# Side-chain changes in a nanobody against a stress-response A/B barrel protein

The target was a stress-response A/B barrel domain-containing protein from Gammaproteobacteria.

Target sequence: MLGKNNLIAHQVFFTFKDGINWDSEKAILAEKVTLNHINEISEIKGWFCGRSTVDRKQSVDFSLIGYFESYEDLNIYINHADHVKGAVLWKEISTWTVSDIIIDKNKLINFAQLIGK

Starting nanobody, numbered sequentially along the chain: QVQLQESGGGLVQPGGSLRLSCAASGYTSGDYLTNWVRQAPGEGREWVSGINRSDGTTYYADSVKGRFTIARDNVKNTLYLLMDSLKSDDTAVYYCARPTSVDDWSGFYLYWGQGTQVTVSS

Predicted complex (target, then binder):
Amino acid sequence: MLGKNNLIAHQVFFTFKDGINWDSEKAILAEKVTLNHINEISEIKGWFCGRSTVDRKQSVDFSLIGYFESYEDLNIYINHADHVKGAVLWKEISTWTVSDIIIDKNKLINFAQLIGK
Amino acid sequence: QVQLQESGGGLVQPGGSLRLSCAASGYTSGDYLTNWVRQAPGEGREWVSGINRSDGTTYYADSVKGRFTIARDNVKNTLYLLMDSLKSDDTAVYYCARPTSVDDWSGFYLYWGQGTQVTVSS
């Protein structure tokens, strides 16, 4: 059970399959749908995603981090129709790895101060 | 472990209608049959429609809006897709799909059944 002061940081790192790049229509669509999840899925409490800005052999092509207040909310997100819409696109063009970690809200206070909250 | 079975496909003329059904079998808690996906010959998979378990909100791909209706029978745990005004571009194998089960957090996967063929031709 997740404590009151904790969040789940759901992190996903996408690597394109051979022949796929940011000129690919499906990649651009996958990006667009993924960026919009925050507007459709109320269980997402924070959402960051974007294209990798580095081109190294250990780098990925796209990554996201979503913040959730519970595993129940994360499960609702995973099963949400808008998420599945994005997942179908990503499955056709990429592979990915997942890292979910527990974040202490008290350790996020410096970040909020940095961005003026 | 979980088996998804789509049914109700067939051969129809343009403008025709079909109703697809999807049922799950096997031992799962919280089975979420909430999405339809299709795959046309030689193409990748395309998401068609979804319904949110939490609030019942329905979503449709632009290509099917106004023609297709998704519905779920919670008592039978069955997902439906009512397809009206069918066009040749709707020809595909249709799958019901769900993401990773509640008990498997090791990775994200989409699960689907064997599919049901819909063919729209004159």
């Amino acid at each position: 059970m997740l404590g009151k002061n904790n969040l789940i940081a759901h992190q996903v790192f996408f690597t394109f399959k051979d022949g796929i790049n940011w000129d690919s229509e499906k990649a651009i669509l996958a990006e667009k749908v993924t960026l919009n999840h925050i507007n459709e899925i109320s269980e997402i409490k924070g959402w960051f995603c974007g294209r990798s800005t580095v081109d190294r052999k250990q780098s990925v092509d796209f990554s996201l981090i979503g913040y959730f207040e519970s595993y129940e909310d994360l499960n609702i997100y995973i099963n949400h129709a808008d998420h599945v819409k994005g997942a179908v696109l990503w499955k056709e063009i990429s592979t990915w790895t997942v890292s979910d970690i527990i974040i202490d809200k008290n350790k996020l206070i410096n970040f909020a101060q940095l961005i003026g909250k | 472990q979980v088996q998804l079975q789509e049914s109700g496909g067939g051969l129809v003329q343009p403008g025709g209608s079909l109703r697809l059904s999807c049922a799950a079998s096997g031992y799962t808690s919280g089975d979420y049959l909430t999405n339809w996906v299709r795959q046309a010959p030689g193409e990748g998979r395309e998401w068609v429609s979804g319904i949110n378990r939490s609030d019942g909100t329905t979503y449709y791909a632009d290509s099917v809006k106004g023609r297709f209706t998704i519905a779920r029978d919670n008592v039978k745990n069955t997902l439906y897709l009512l397809m009206d005004s069918l066009k040749s571009d709707d020809t595909a194998v249709y799958y019901c799909a769900r993401p990773t089960s509640v008990d498997d957090w090791s990775g994200f996967y989409l699960y689907w059944g064997q599919g049901t063929q819909v063919t729209v031709s004159s």

All structures and effects on binding described here were computed rather than measured, and they may be mistaken.

## Design 1: Y59→H and L110→D

Changing Y59→H in CDR2 and L110→D in CDR3 gave a poorer predicted binder than the starting nanobody, which served as the reference. Y59 had rested against target H80 and A81, and L110 against target A87 and V88, a nonpolar patch on a helix. The variant could not be placed reliably, so its contacts were unknown. Burying a charged aspartate against that patch would be costly, but the histidine may also have contributed.

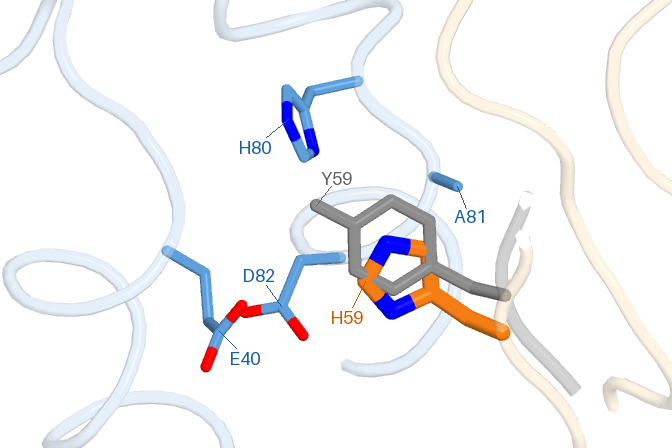
The Y59→H change, with the old side chain in gray, the new one in orange, and target E40, H80, A81 and D82 in blue. Only one of the repeated predictions is pictured each time, with dashes for its possible hydrogen bonds; a bond that most other predictions lack is treated as absent in the text.

## Design 2: N35→V and P99→L

With N35→V in CDR1 and P99→L in CDR3, the modelled interaction became much weaker. Both original residues had touched target V84, and P99 also lay against target I78 and N79. Valine removed an amide capable of hydrogen bonding, while leucine replaced a rigid ring with a branched, flexible side chain. No dependable binding arrangement emerged, and the two effects could not be separated.

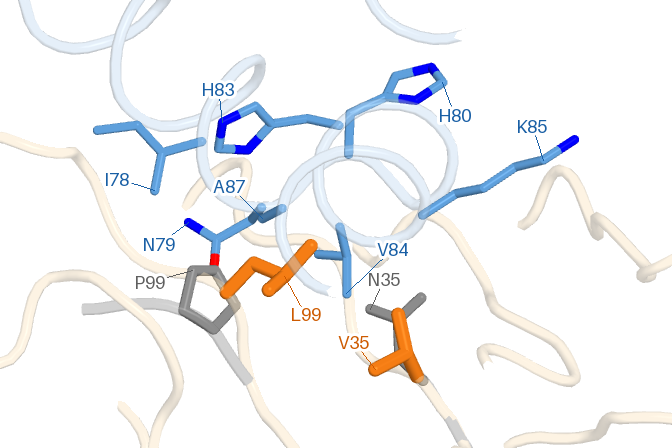
N35→V and P99→L, overlaid on the reference pose near target I78, N79, H83, V84 and A87.

## Design 3: F108→Y

The single CDR3 change F108→Y weakened the modelled interaction. F108 had nestled among target I78, H83, A87 and W96, a largely nonpolar site where helical residues meet a strand. Tyrosine differs only by a hydroxyl, which needs a hydrogen-bond partner when buried. The site may have offered none, although the variant's position was too uncertain to confirm this.

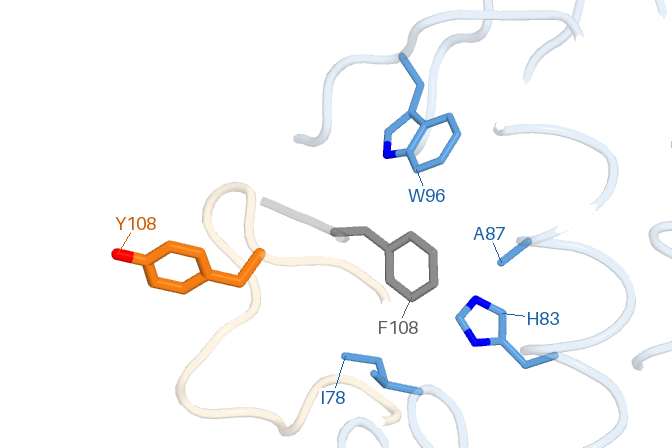
F108→Y, overlaid on the reference pose among target I78, H83, A87 and W96.

## Design 4: N35→F and I51→G

Pairing N35→F with I51→G in CDR2 produced a much poorer predicted binder. N35 had sat against target V84, whereas I51 only grazed target A81. The variant had no trustworthy placement. A large ring at position 35 might have crowded the interface, and glycine at 51 might have loosened the nanobody's own packing.

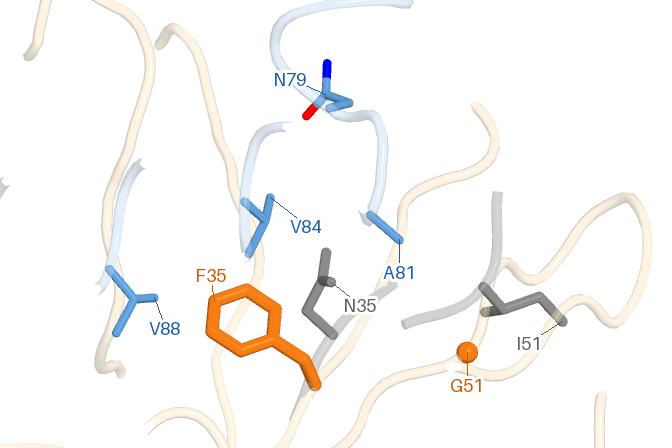
N35→F and I51→G, shown with target N79, A81, V84 and V88.

## Design 5: N35→F

On its own, N35→F also made the modelled interaction much weaker. The glycine in design 4 was therefore not needed for a large loss, though this did not show it to be harmless. Again the new contacts could not be established. A reasonable inference was that the space beside target V84 suited a compact, polar asparagine better than a bulky ring.

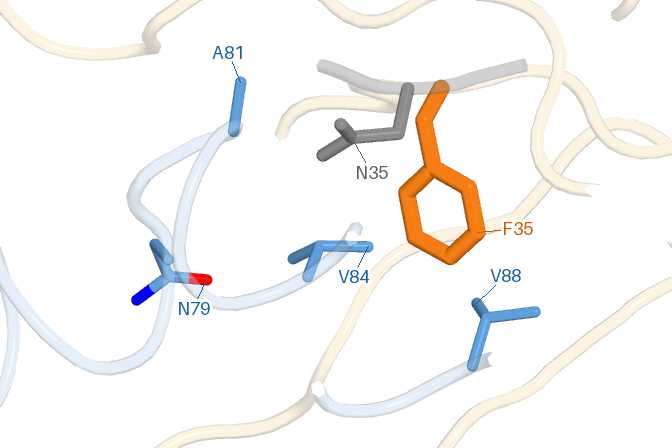
N35→F alone, beside target N79, A81, V84 and V88.

## Design 6: Y59→A

Y59→A yielded a better predicted binder. Where tyrosine had leaned on target H80 and A81, alanine only brushed A81, and binder N52 also lost its hydrogen bond to target H80. These lost contacts did not explain the gain. Perhaps the smaller side chain let the rest of the nanobody settle more comfortably against the target. Y59→A was carried forward in the new reference.

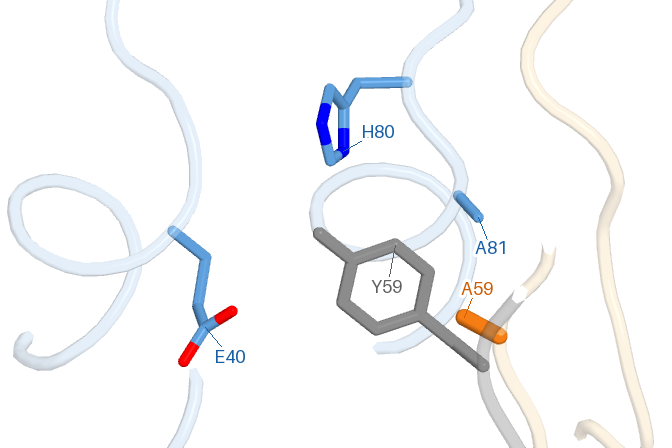
Y59→A, shown with target E40, H80 and A81.

## Design 7: S101→K

Adding S101→K in CDR3 left the modelled interaction essentially unchanged. Serine had made only glancing contact with target I78, and lysine found no steady partner. Elsewhere, binder S54 lost its contact with target I76 without an evident penalty. The long, charged side chain probably remained in solvent, and the change was not kept.

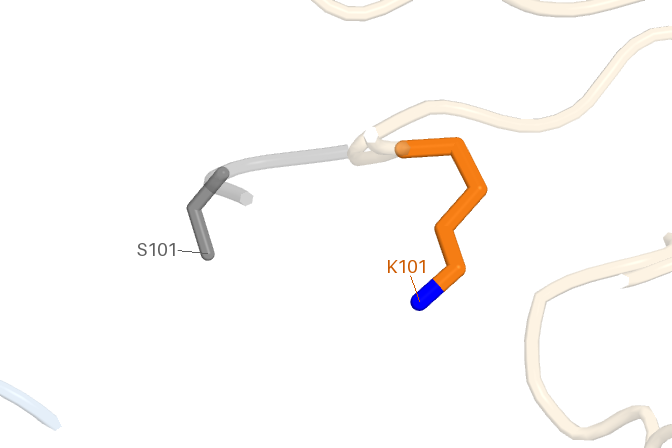
S101→K, with the earlier binder overlaid on the new pose and no target residue close enough to draw.

## Design 8: N35→M and Y109→E

The design carrying N35→M and, in CDR3, Y109→E was a much poorer predicted binder. In the reference, N35 met target V84 and Y109 lightly touched target K91. The variant gave no reliable complex to compare. Glutamate could in principle attract that lysine, and the earlier losses on replacing N35 cast suspicion on the methionine. Neither change was tested alone, however, so the cause stayed open.

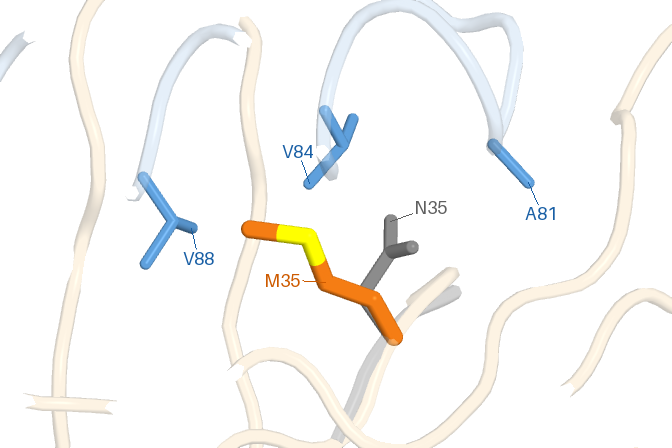
N35→M, overlaid on the reference pose beside target A81, V84 and V88.

## Design 9: S106→L

Predicted binding held about level after S106→L in CDR3. Serine had just reached target V98, on a strand, and leucine did no more. Extra nonpolar surface generally helps when it becomes buried against a partner, and this position seemed too peripheral for that. The reference kept its serine.

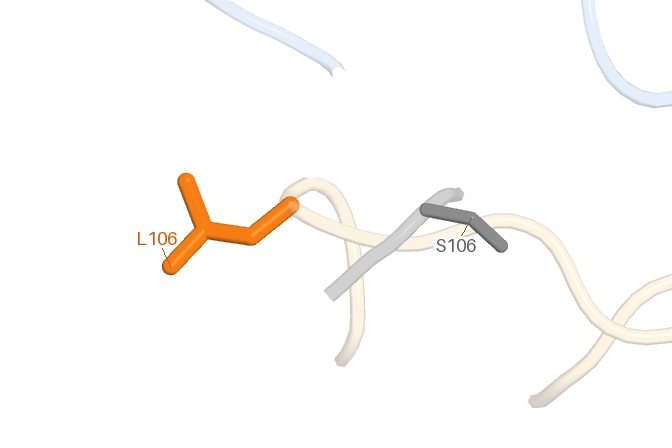
S106→L, with the earlier binder overlaid on the new pose and no target residue near enough to appear.

## Design 10: S54→M

The modelled interaction weakened sharply with S54→M in CDR2. Serine had fitted against target I76, on a helix. Methionine might seem a natural partner for isoleucine, but matching chemistry helps only if there is room. The longer side chain may have crowded the target or disturbed its own loop, and the variant's uncertain placement left both possibilities open.

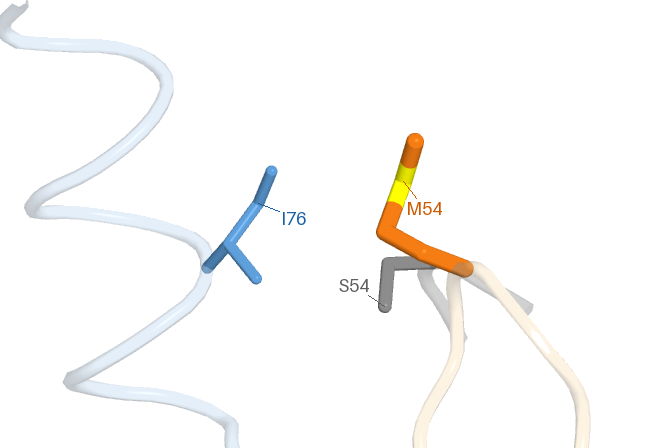
S54→M, next to target I76.

## Design 11: Y109→I

Y109→I made neither a better nor a poorer predicted binder. The tyrosine's faint contact with target K91 disappeared, isoleucine formed no lasting replacement, and neighbouring binder L110 lost its packing against target V88. The aromatic ring at 109 thus appeared to contribute little, and an aliphatic substitute offered no advantage. The change was not adopted.

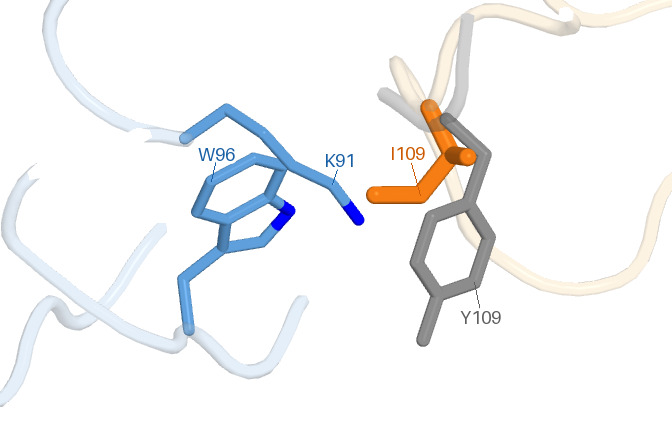
Y109→I, shown with target K91 and W96.

## Design 12: N52→P and P99→A

Together, N52→P in CDR2 and P99→A made the modelled interaction far weaker. N52 had rested on target H80 and hydrogen-bonded to the backbone of target A81, while P99 contacted target I78 and N79. Proline lacks asparagine's side-chain amide and restricts the backbone, and alanine at 99 offers less surface and less rigidity. Either could have mattered, and no credible pose was available to distinguish them.

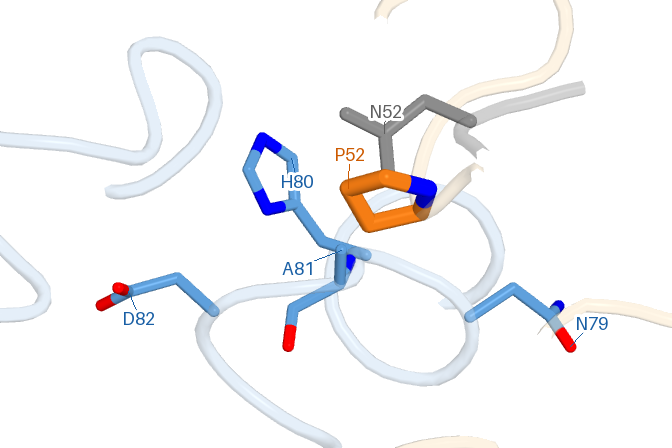
N52→P, overlaid on the reference pose near target N79, H80, A81 and D82.

## Design 13: P99→F

With P99→F, the modelled interaction grew stronger. Proline had lain against target I78 and N79. Phenylalanine kept the I78 contact, extended to target H83, A87 and W96, and made a backbone hydrogen bond to N79. Its broad, flat ring probably filled this largely nonpolar site more completely.

The surrounding interface adjusted too. Binder F108 gave up its contact with target H83, and binder V102 gained one with target L74. Binder N35 formed a hydrogen bond to the backbone of target N79, and binder R45 gained a backbone hydrogen bond with target E92. This design, carrying Y59→A and P99→F, became the reference.

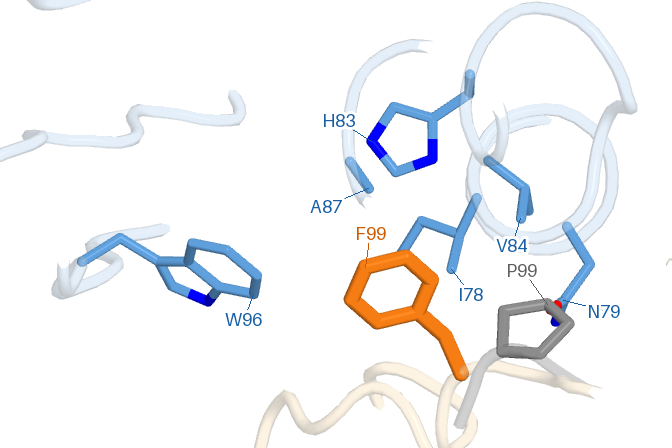
P99→F, among target I78, N79, H83, V84, A87 and W96.

## Design 14: S54→L

Introducing S54→L gave a much poorer predicted binder. Serine's neighbour on the target had been I76, but where leucine would sit could not be determined with confidence. Methionine and leucine differ in shape, yet both are larger and less polar than serine, and both caused large losses. That pattern suggested a need for small size, a hydroxyl, or both.

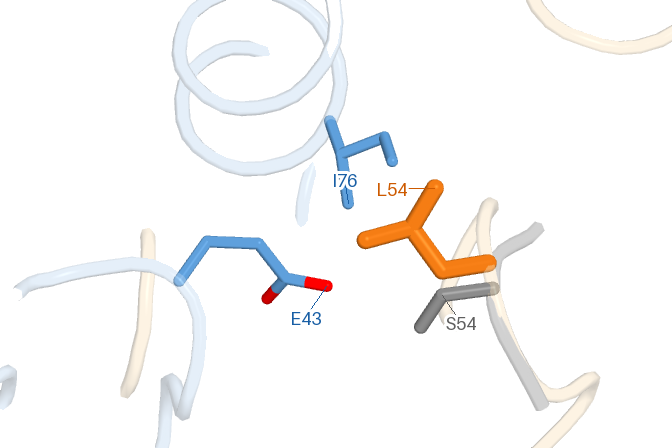
S54→L, overlaid on the reference pose near target E43 and I76.

## Design 15: Y32→Q and Y109→D

The combination of Y32→Q in CDR1 and Y109→D was a better predicted binder. Neither tyrosine had held a steady target contact in the reference. Q32 lightly touched target N79, and D109 formed a salt bridge with target K91, while binder N35 lost its hydrogen bond to the backbone of target N79.

Pairing a negative carboxylate with the positive lysine was a plausible source of the gain, consistent with uncharged isoleucine having made no difference at 109. Glutamate there had been part of a much weaker design, but the accompanying N35→M could have masked any benefit. Because Y32→Q and Y109→D were never separated, neither could take the credit alone. Both entered the new reference.

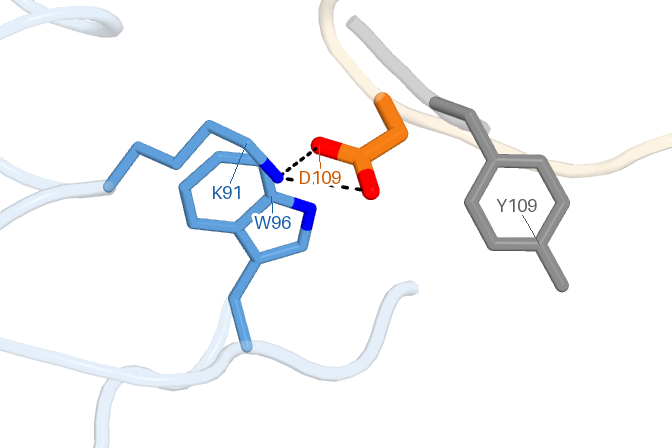
Y109→D, shown with target K91 and W96.

## Design 16: N52→Y

N52→Y made the modelled interaction weaker. Asparagine had touched target H80 and hydrogen-bonded to the backbone of target A81. Tyrosine spread across target E40, H80, A81 and D82 and hydrogen-bonded to D82 instead, while binder N35 gained contact with target A81.

The broader contact did not translate into an advantage. The lost bond to the backbone may have positioned CDR2 more precisely, or covering the acidic target residues may have cost them favorable interactions with water. The reference retained N52.

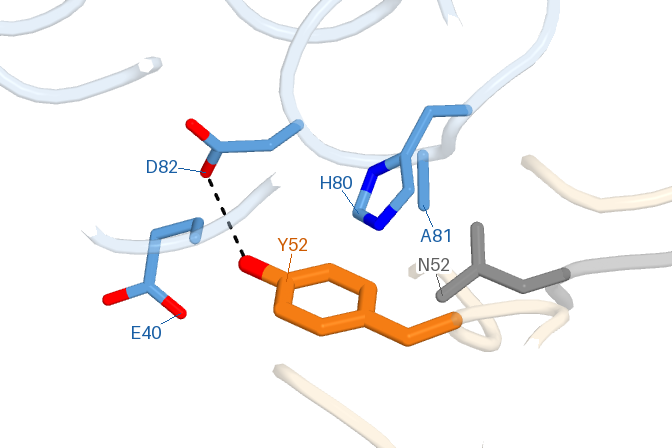
N52→Y, beside target E40, H80, A81 and D82.

## The resulting nanobody: Y32→Q, Y59→A, P99→F and Y109→D

Design 15 was the best of the series. It was a much better predicted binder than the starting nanobody, and its interface was modelled with confidence.

Final sequence: QVQLQESGGGLVQPGGSLRLSCAASGYTSGDQLTNWVRQAPGEGREWVSGINRSDGTTAYADSVKGRFTIARDNVKNTLYLLMDSLKSDDTAVYYCARFTSVDDWSGFDLYWGQGTQVTVSS

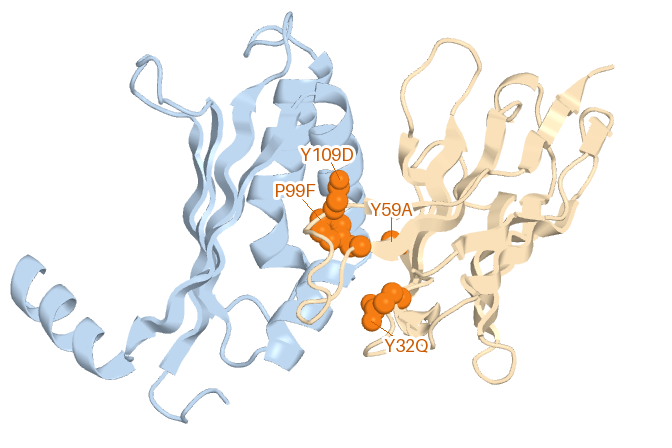
The whole final complex, with the target in pale blue, the binder in pale orange, and the side chains that differ from the start as orange spheres.

## What this target wants from a binder

The predictions favored nonpolar aromatic rings in CDR3 against the site around target I78 and W96. In the final complex, binder F99 and F108 both contacted these residues, with F99 also reaching target H83 and A87, and F108 reaching target H10 and V98. Each made a backbone hydrogen bond as well. Even adding a hydroxyl at 108 was unfavorable in the starting nanobody.

Further nonpolar packing covered the target's helices. Binder V102 met target L74 and N75, binder L110 met target A87, V88 and K91, and framework W47 lay over target V84, K85 and V88. Framework W112 also rested on target K91, which paired with binder D109. The predictions favored that aspartate together with Q32, although their separate contributions were unknown.

In CDR1 and CDR2, the predictions favored compact side chains: asparagine at 35 beside target V84, asparagine at 52 bonding to the backbone of target A81, serine at 54 against target I76, and alanine at 59. They argued against bulkier replacements at 35, 52 and 54, even ones that added contacts, and showed no benefit from lysine at 101 or leucine at 106. Added bulk was rewarded at position 99, where a nonpolar site on the target appeared to have room for it.